# Reading a minibinder's interface with a Paraburkholderia BON domain protein

The surface covered by this binder belongs to a BON domain-containing protein from Paraburkholderia, and it had two parts in the models. One was a leucine-rich stretch of loop running into a short helix. The other was a set of strands, with an adjoining loop, that presented isoleucine and valine side chains beside polar and charged groups.

Target sequence: MKNRYIPLLFALLAAQTLLSTTPTFAQPQAPQGASLPSLRDLKHPSPEDKQLIKAVRRKLSRTAGLNPSSVSVLAHNGIIVLTGTVPTQDEIGLATSAASQVPGVTSVIDKLTIRAPI

The binder was a helical protein of 88 residues, with helix 3 lying across both parts of the site, helix 2 meeting the strand side and helix 4 meeting the leucine-rich loop.

Starting binder sequence: SSMTLKEALKEAKEILEKDGPEAFKKYMKEVKKNIDQIELDSMDSLLMFIVGDVLVQYIDKYKDNPEAIEEAKKEIIKQLDEFLKENS

The two are predicted to dock like this:
């Protein structure tokens, strides 16, 4: 039988020492997988959102019958918001349809208004 | 004759607080479906609506992680409180 008294006493002391090093340090941060953006975050789009904005703008500029020069595009995680103006009612439908066809777009929010070109 | 987007966001906040994430999701989807009939009162209201729509998507995406949904709920209520207070 090994001298179990001395090793057991050291093991108990080591265990108590380890317990006294409980996480009084910074708590493990919760994964932020469901973290919401703030208003500031939406004003500073991610690289992925910037690529989606560019793709949507390219699609709009290639859409026959659509003048997108006064259209603004916001993007967040596949959500597109179209704001600003188009010259005609028909162009609202063209813009929303075109934006929805872009890969990566999951939702389009239409806040366009009509302003006839000068 | 039309509701403003700020008014819709105030209602959405009350629904989230009283009736929880699923009721909020249902209301936000109805607002989004009828967005053309809702007056855009400010750009900040539009950005807050985008935040709300992100929560709607997270409720479905993270349905197996209710703790994450609860954290997101607390965050949007805080943002909505601050937003509505500045414009009331």
């Amino acid at each position: 039988m090994k001298n179990r008294y001395i090793p057991l006493l050291f093991a108990l002391l080591a265990a108590q020492t380890l317990l006294s090093t409980t996480p009084t340090f910074a708590q493990p941060q919760a994964p932020q997988g469901a973290s919401l953006p703030s208003l500031r975050d939406l004003k500073h789009p991610s690289p992925e959102d910037k690529q989606l904005i560019k793709a949507v703008r390219r699609k709009l500029s290639r859409t026959a019958g659509l003048n997108p020069s006064s259209v603004s595009v916001l993007a967040h995680n596949g959500i597109i918001v179209l704001t600003g103006t188009v010259p005609t009612q028909d162009e609202i439908g063209l813009a929303t349809s075109a934006a929805s066809q872009v890969p990566g777009v999951t939702s389009v929010i239409d806040k366009l208004t009509i302003r006839a070109p000068i | 004759s039309s509701m403003t987007l700020k008014e819709a966001l105030k209602e959405a906040k009350e629904i989230l607080e009283k009736d929880g994430p699923e009721a909020f999701k249902k209301y936000m989807k109805e607002v989004k479906k009828n967005i053309d009939q809702i007056e855009l009162d400010s750009m900040d209201s539009l950005l807050m609506f985008i935040v709300g729509d992100v929560l709607v998507q997270y409720i479905d995406k993270y349905k197996d992680n209710p703790e994450a949904i609860e954290e997101a709920k607390k965050e949007i209520i805080k943002q909505l409180d601050e937003f509505l207070k500045e414009n009331s």

Every structure here was predicted, and every judgment of binding was computed from those structures rather than measured. Each mutant was compared with the reference, meaning the best design up to that point, beginning with the starting sequence.

## 1. Asp44Pro

Asp44, in the binder's helix 3, only grazed the target's Leu39 and Lys43. With proline in its place, the mutant ranked lower than the reference. It could not be placed reliably on the target, so there were no new contacts to read. Proline lacks a backbone amide hydrogen and restricts the chain's geometry, so it may have distorted the helix that spanned the site.

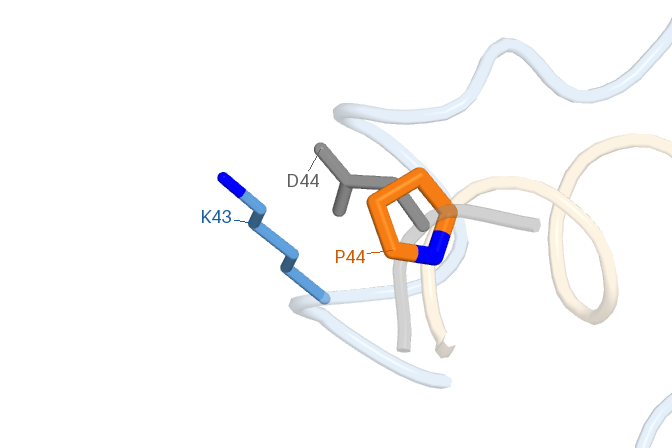
Asp44Pro near target Lys43, with the old side chain in gray, the new one in orange and the target in blue. In every panel, a dashed line is a polar contact in that particular model; the text follows the consensus of the predictions, so the two can differ.

## 2. Ile38Asp

Ile38, in the binder loop after helix 2, made a backbone hydrogen bond to the target's Lys111. The aspartate mutant underperformed in silico, and its position on the target was uncertain. Aspartate has the same backbone atoms, so the likelier cause was indirect: exchanging a nonpolar side chain for a charge may have changed the loop's shape.

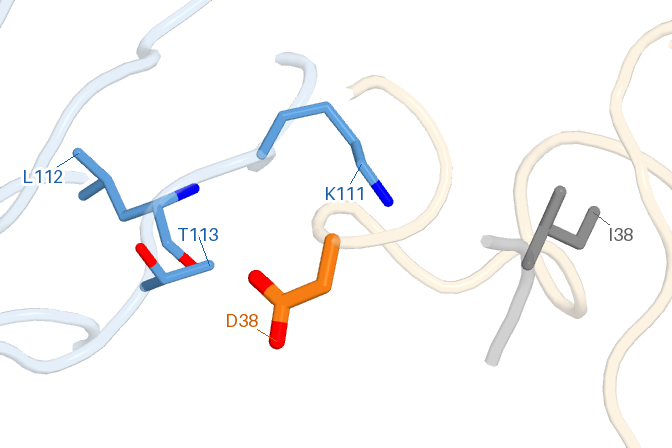
Ile38Asp laid onto the reference pose, beside target Lys111, Leu112 and Thr113.

## 3. Leu47Asn

From helix 3, the binder's Leu47 rested against the target's Leu39, Leu42 and Lys43. Asparagine here made a poorer predicted binder, and no dependable arrangement of the complex emerged. A short polar amide was probably ill suited to covering two leucines, which offer it no side-chain hydrogen bonds in return for the water it sheds.

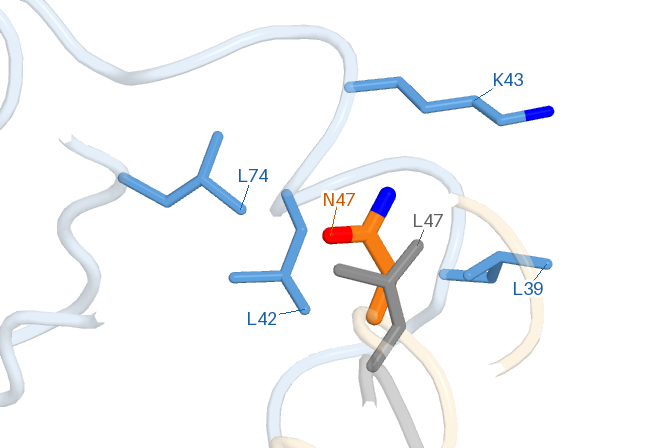
Leu47Asn among target Leu39, Leu42, Lys43 and Leu74.

## 4. Lys32Glu

Lys32, on the binder's helix 2, donated a hydrogen bond to the target's Ser107. Reversing its charge left the ranking about the same, and the reference was retained. The binder shifted so that Glu32 and Asp53 both formed salt bridges with target Lys111, while Val51 and Val54 picked up contacts with target Ser38 and Ile109. The backbone hydrogen bonds from binder Ile35 and Ile38 to Lys111 disappeared, so gains and losses may have cancelled.

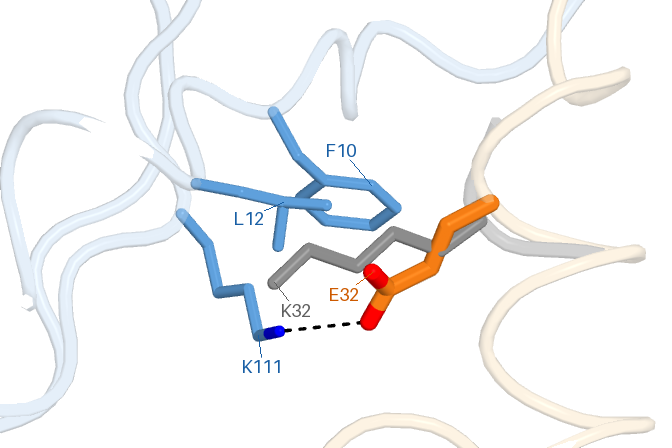
Lys32Glu, with the old binder laid onto the new pose, near target Phe10, Leu12 and Lys111.

## 5. Gln79His

On helix 4, the binder's Gln79 hydrogen-bonded to the backbone of target Pro37 and touched the neighboring Ser38. The histidine mutant ranked lower, and the prediction failed to settle on a bound position. Histidine can also donate a hydrogen bond, but its rigid ring may not have reached the backbone as glutamine's flexible arm did.

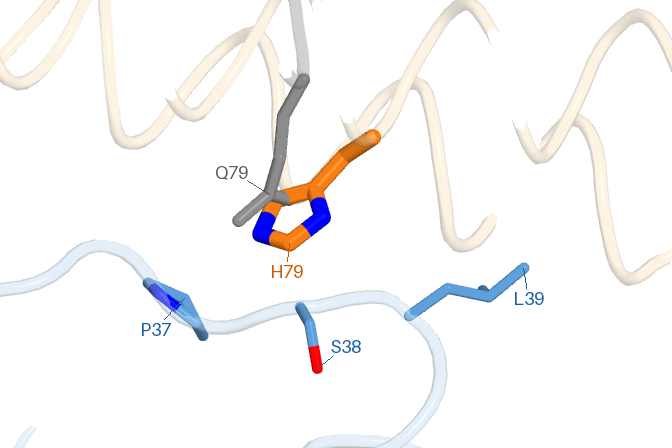
Gln79His beside target Pro37, Ser38 and Leu39.

## 6. Asp36Gln

Asp36, on the binder's helix 2, had no consistent contact with the target. The glutamine mutant outperformed the reference in silico and replaced it. Gln36 hydrogen-bonded to the backbone of target Asp110 and Leu112 and to the Asp110 side chain, while binder Asp53 gained a hydrogen bond to target Ser107. Glutamine is longer than aspartate, neutral and able to donate hydrogen bonds, so it plausibly turned an acidic neighbor from a source of repulsion into a partner.

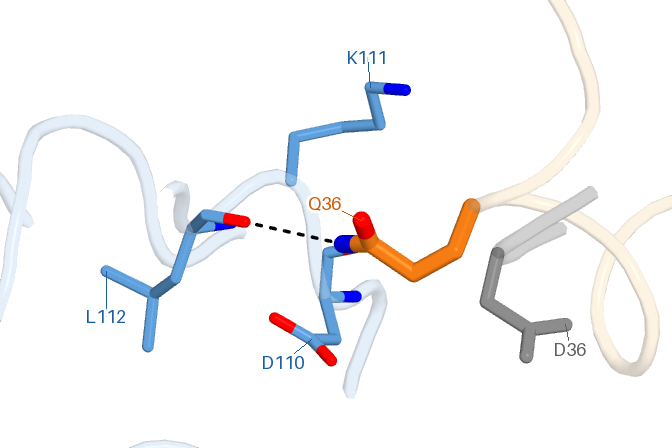
Asp36Gln with target Asp110, Lys111 and Leu112.

## 7. Ile76Gln

The binder's Ile76, on helix 4, lay against the target's Leu36. Glutamine gave a better predicted binder and was carried forward alongside Gln36. It still touched Leu36, and across the interface binder Ile35 and Gln36 came to rest on target Asp110. Glutamine's methylene groups can cover a leucine while its amide faces water, which may have suited this position, though the contacts did not clearly explain the gain.

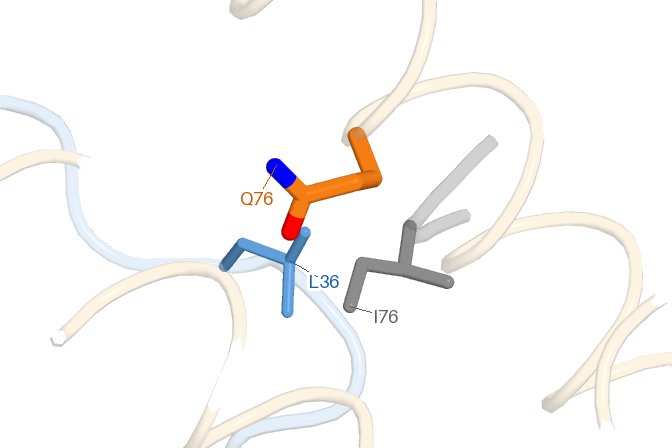
Ile76Gln next to target Leu36.

## 8. Ser45Ala

Ser45 sat on the binder's helix 3 without steadily touching the target. The alanine mutant ranked about level with the reference and was not kept. Ala45 made no lasting contact either, and alanine's general preference for helices brought no evident benefit.

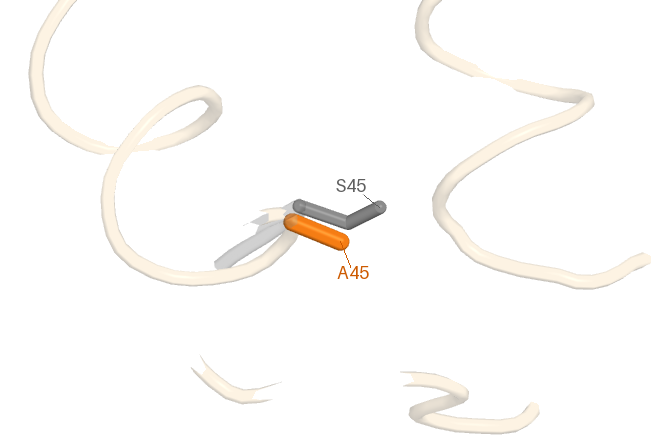
Ser45Ala, with no target residue close enough to be drawn.

## 9. Ile50Val

Ile50, in the middle of the binder's helix 3, contacted target Leu42, Ile79 and Val81, where the two parts of the site met. The valine mutant ranked far higher and became the reference. Val50 kept Leu42 and Ile79 but no longer reached Val81. Elsewhere, binder Gln36 lost its packing against target Asp110, though not its hydrogen bonds, and binder Tyr58 lost a hydrogen bond to the backbone of target Gly33.

These losses did not explain so large a gain. One possibility is that isoleucine crowded the junction, and that a side chain one carbon smaller let the helix sit more comfortably.

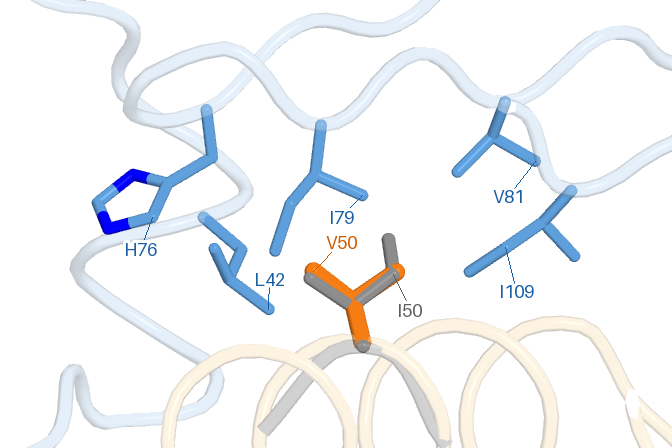
Ile50Val among target Leu42, His76, Ile79, Val81 and Ile109.

## 10. Ala68Ile

Ala68, on the binder's helix 4, had no regular partner on the target. Isoleucine made little difference to the ranking, so alanine stayed. The larger side chain just brushed target Ala34, probably too lightly to matter.

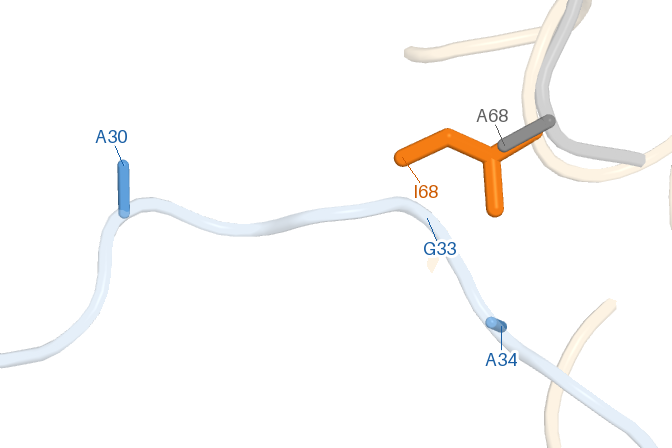
Ala68Ile near target Ala30, Gly33 and Ala34.

## 11. Gln79Glu

In the reference, the binder's Gln79 still hydrogen-bonded to the backbone of target Pro37. Glutamate underperformed in silico. Glu79 held no steady contact and the binder shifted, with Gln36 again packing against target Asp110. Glutamate has nearly the shape of glutamine but cannot donate a hydrogen bond to a backbone carbonyl, so it probably gave up that link without supplying a substitute.

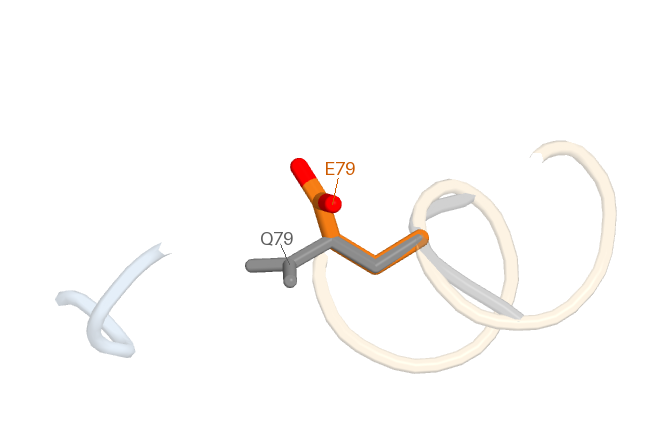
Gln79Glu, with the old binder laid onto the new pose and no target residue near enough to be drawn.

## 12. Asp64Tyr

Asp64 lay in the binder loop between helices 3 and 4, without a persistent target contact. The tyrosine mutant was a comparable predicted binder and was set aside. Its ring found no stable partner, and the loss of the contact between binder Ile35 and target Asp110 carried no apparent cost.

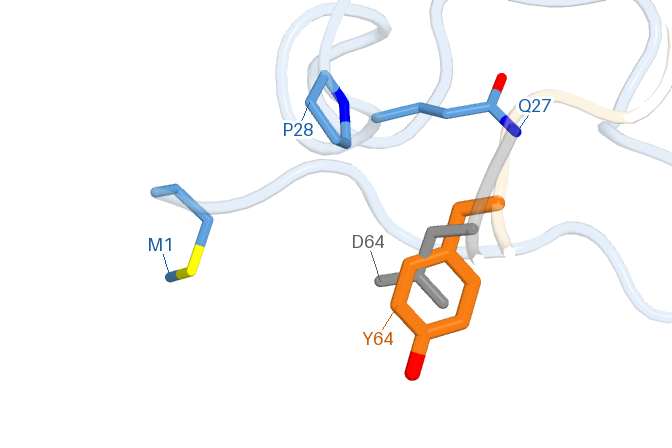
Asp64Tyr with target Met1, Gln27 and Pro28.

## 13. Gln79Phe

This mutation exchanged the binder's Gln79, with its hydrogen bond to the target's Pro37 backbone, for an aromatic ring. The ranking hardly moved, and glutamine remained. Phe79 leaned on target Leu36, while binder Ile35 lost touch with target Asp110. The new nonpolar contact may have made up for the missing hydrogen bond, which histidine and glutamate had apparently failed to do. Bulk alone was therefore an unlikely explanation for the histidine result.

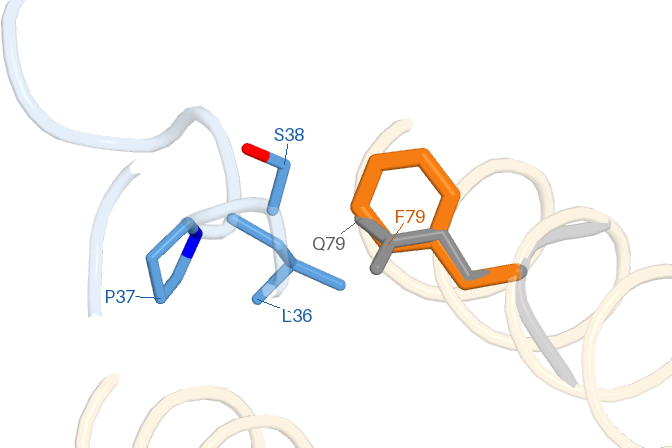
Gln79Phe, with the old binder laid onto the new pose, beside target Leu36, Pro37 and Ser38.

## 14. Lys32His

The binder's Lys32 now both hydrogen-bonded to target Ser107 and lay against target Ile109. With histidine, the mutant performed on a par with the reference in silico and was not adopted. His32 kept only the Ile109 contact. Binder Gln36 and Leu40 gained packing with target Asp110 and Lys111, respectively, and binder Gln57 bonded to the backbone of target Asn77, while binder Ile35 left Asp110. Together with Lys32Glu, this suggested that the lysine's hydrogen bond was replaceable.

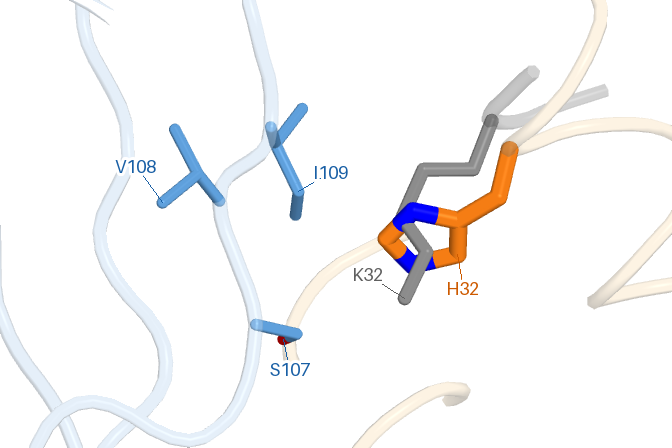
Lys32His near target Ser107, Val108 and Ile109.

## 15. Val51Tyr

Val51, on the binder's helix 3, nestled against the target's Leu36 and Pro37. Tyrosine made a far poorer predicted binder. Tyr51 touched both residues and reached target Leu42 as well, but the binder moved. Its Asp44 lost target Leu39, its Val50 lost target Leu42, and its Gln79 lost the hydrogen bond to Pro37. The ring probably acted as a wedge in a space suited to valine, gaining a contact at the expense of those around it.

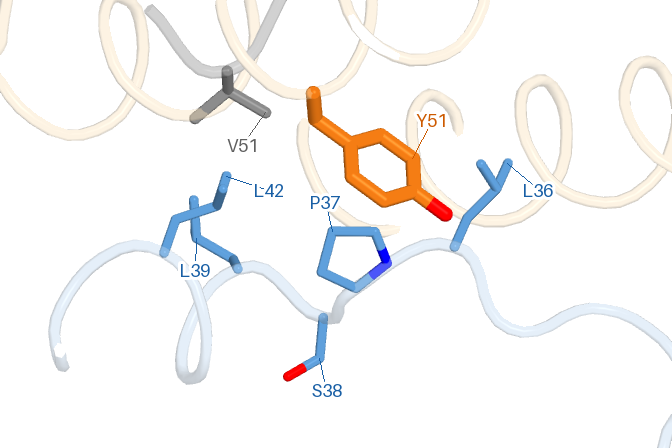
Val51Tyr against target Leu36, Pro37, Ser38, Leu39 and Leu42.

## 16. Tyr58Phe

Farther along helix 3, the binder's Tyr58 rested on target Ala34. Removing its hydroxyl left the rank essentially unchanged, and tyrosine was retained. Phe58 had no consistent target contact, which suggested that the touch on Ala34 contributed little.

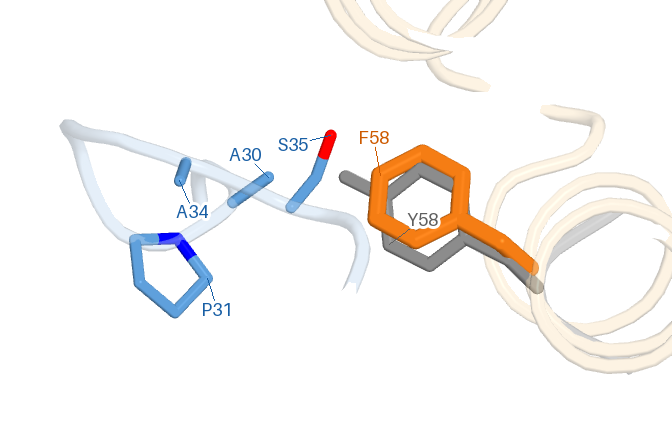
Tyr58Phe near target Ala30, Pro31, Ala34 and Ser35.

## 17. Tyr58Arg

The same binder tyrosine, with its contact to target Ala34, was changed to arginine. This mutant ranked alongside the reference and did not displace it. Arg58 lay against target Gly33 and Ala34 and hydrogen-bonded to the Gly33 backbone. Since tyrosine, phenylalanine and arginine fared alike despite different contacts, this edge of the interface appeared permissive.

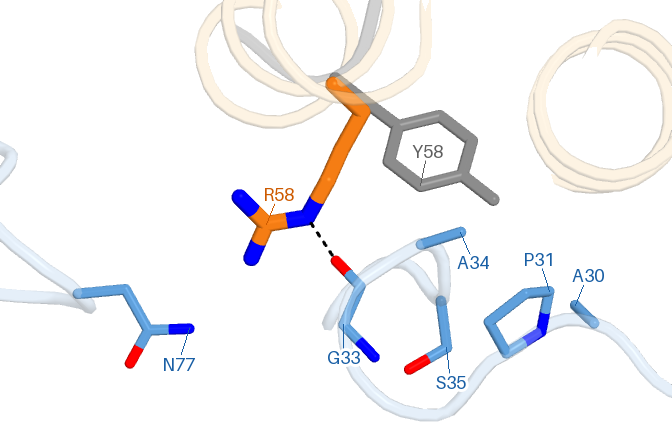
Tyr58Arg with target residues including Gly33, Ala34 and Ser35.

## The final design and what the target wants

The best design overall carried Asp36Gln, Ile76Gln and Ile50Val. It ranked far higher than the starting binder, and its interface was predicted with confidence.

Final binder sequence: SSMTLKEALKEAKEILEKDGPEAFKKYMKEVKKNIQQIELDSMDSLLMFVVGDVLVQYIDKYKDNPEAIEEAKKEQIKQLDEFLKENS

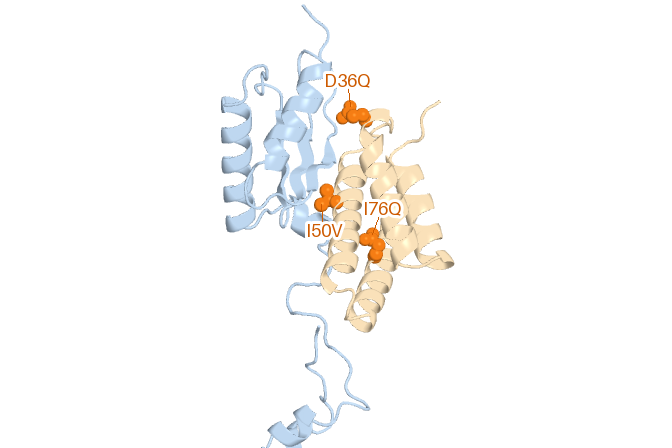
The whole final complex, with the target in pale blue, the binder in pale orange and the side chains that differ from the start as orange spheres.

The predictions favored a nonpolar, closely sized center on the binder's helix 3: leucine at 47 against target Leu42 and Lys43, valine at 50 against target Leu42 and Ile79, and valine at 51 against target Leu36 and Pro37. The smaller residue tested ranked far higher at both 50 and 51. Binder Leu46, Met48, Phe49 and Val54 completed this face but were never varied.

Around that center, the predictions favored neutral amides. Glutamine at binder position 36 hydrogen-bonded to target Asp110 and Leu112, glutamine at 76 lay on target Leu36, and glutamine at 79 bonded to the target's Pro37 backbone, although phenylalanine served about as well there through a different contact. Binder positions 32, 45, 58, 64 and 68 tolerated the substitutions tried without clear gain.

The models disfavored proline at binder position 44, aspartate at 38, the polar asparagine at 47, histidine or glutamate at 79, and above all a bulky tyrosine at 51. Across these mutants, predicted binding seemed to depend more on how well each side chain fitted its place than on how much of the target it touched.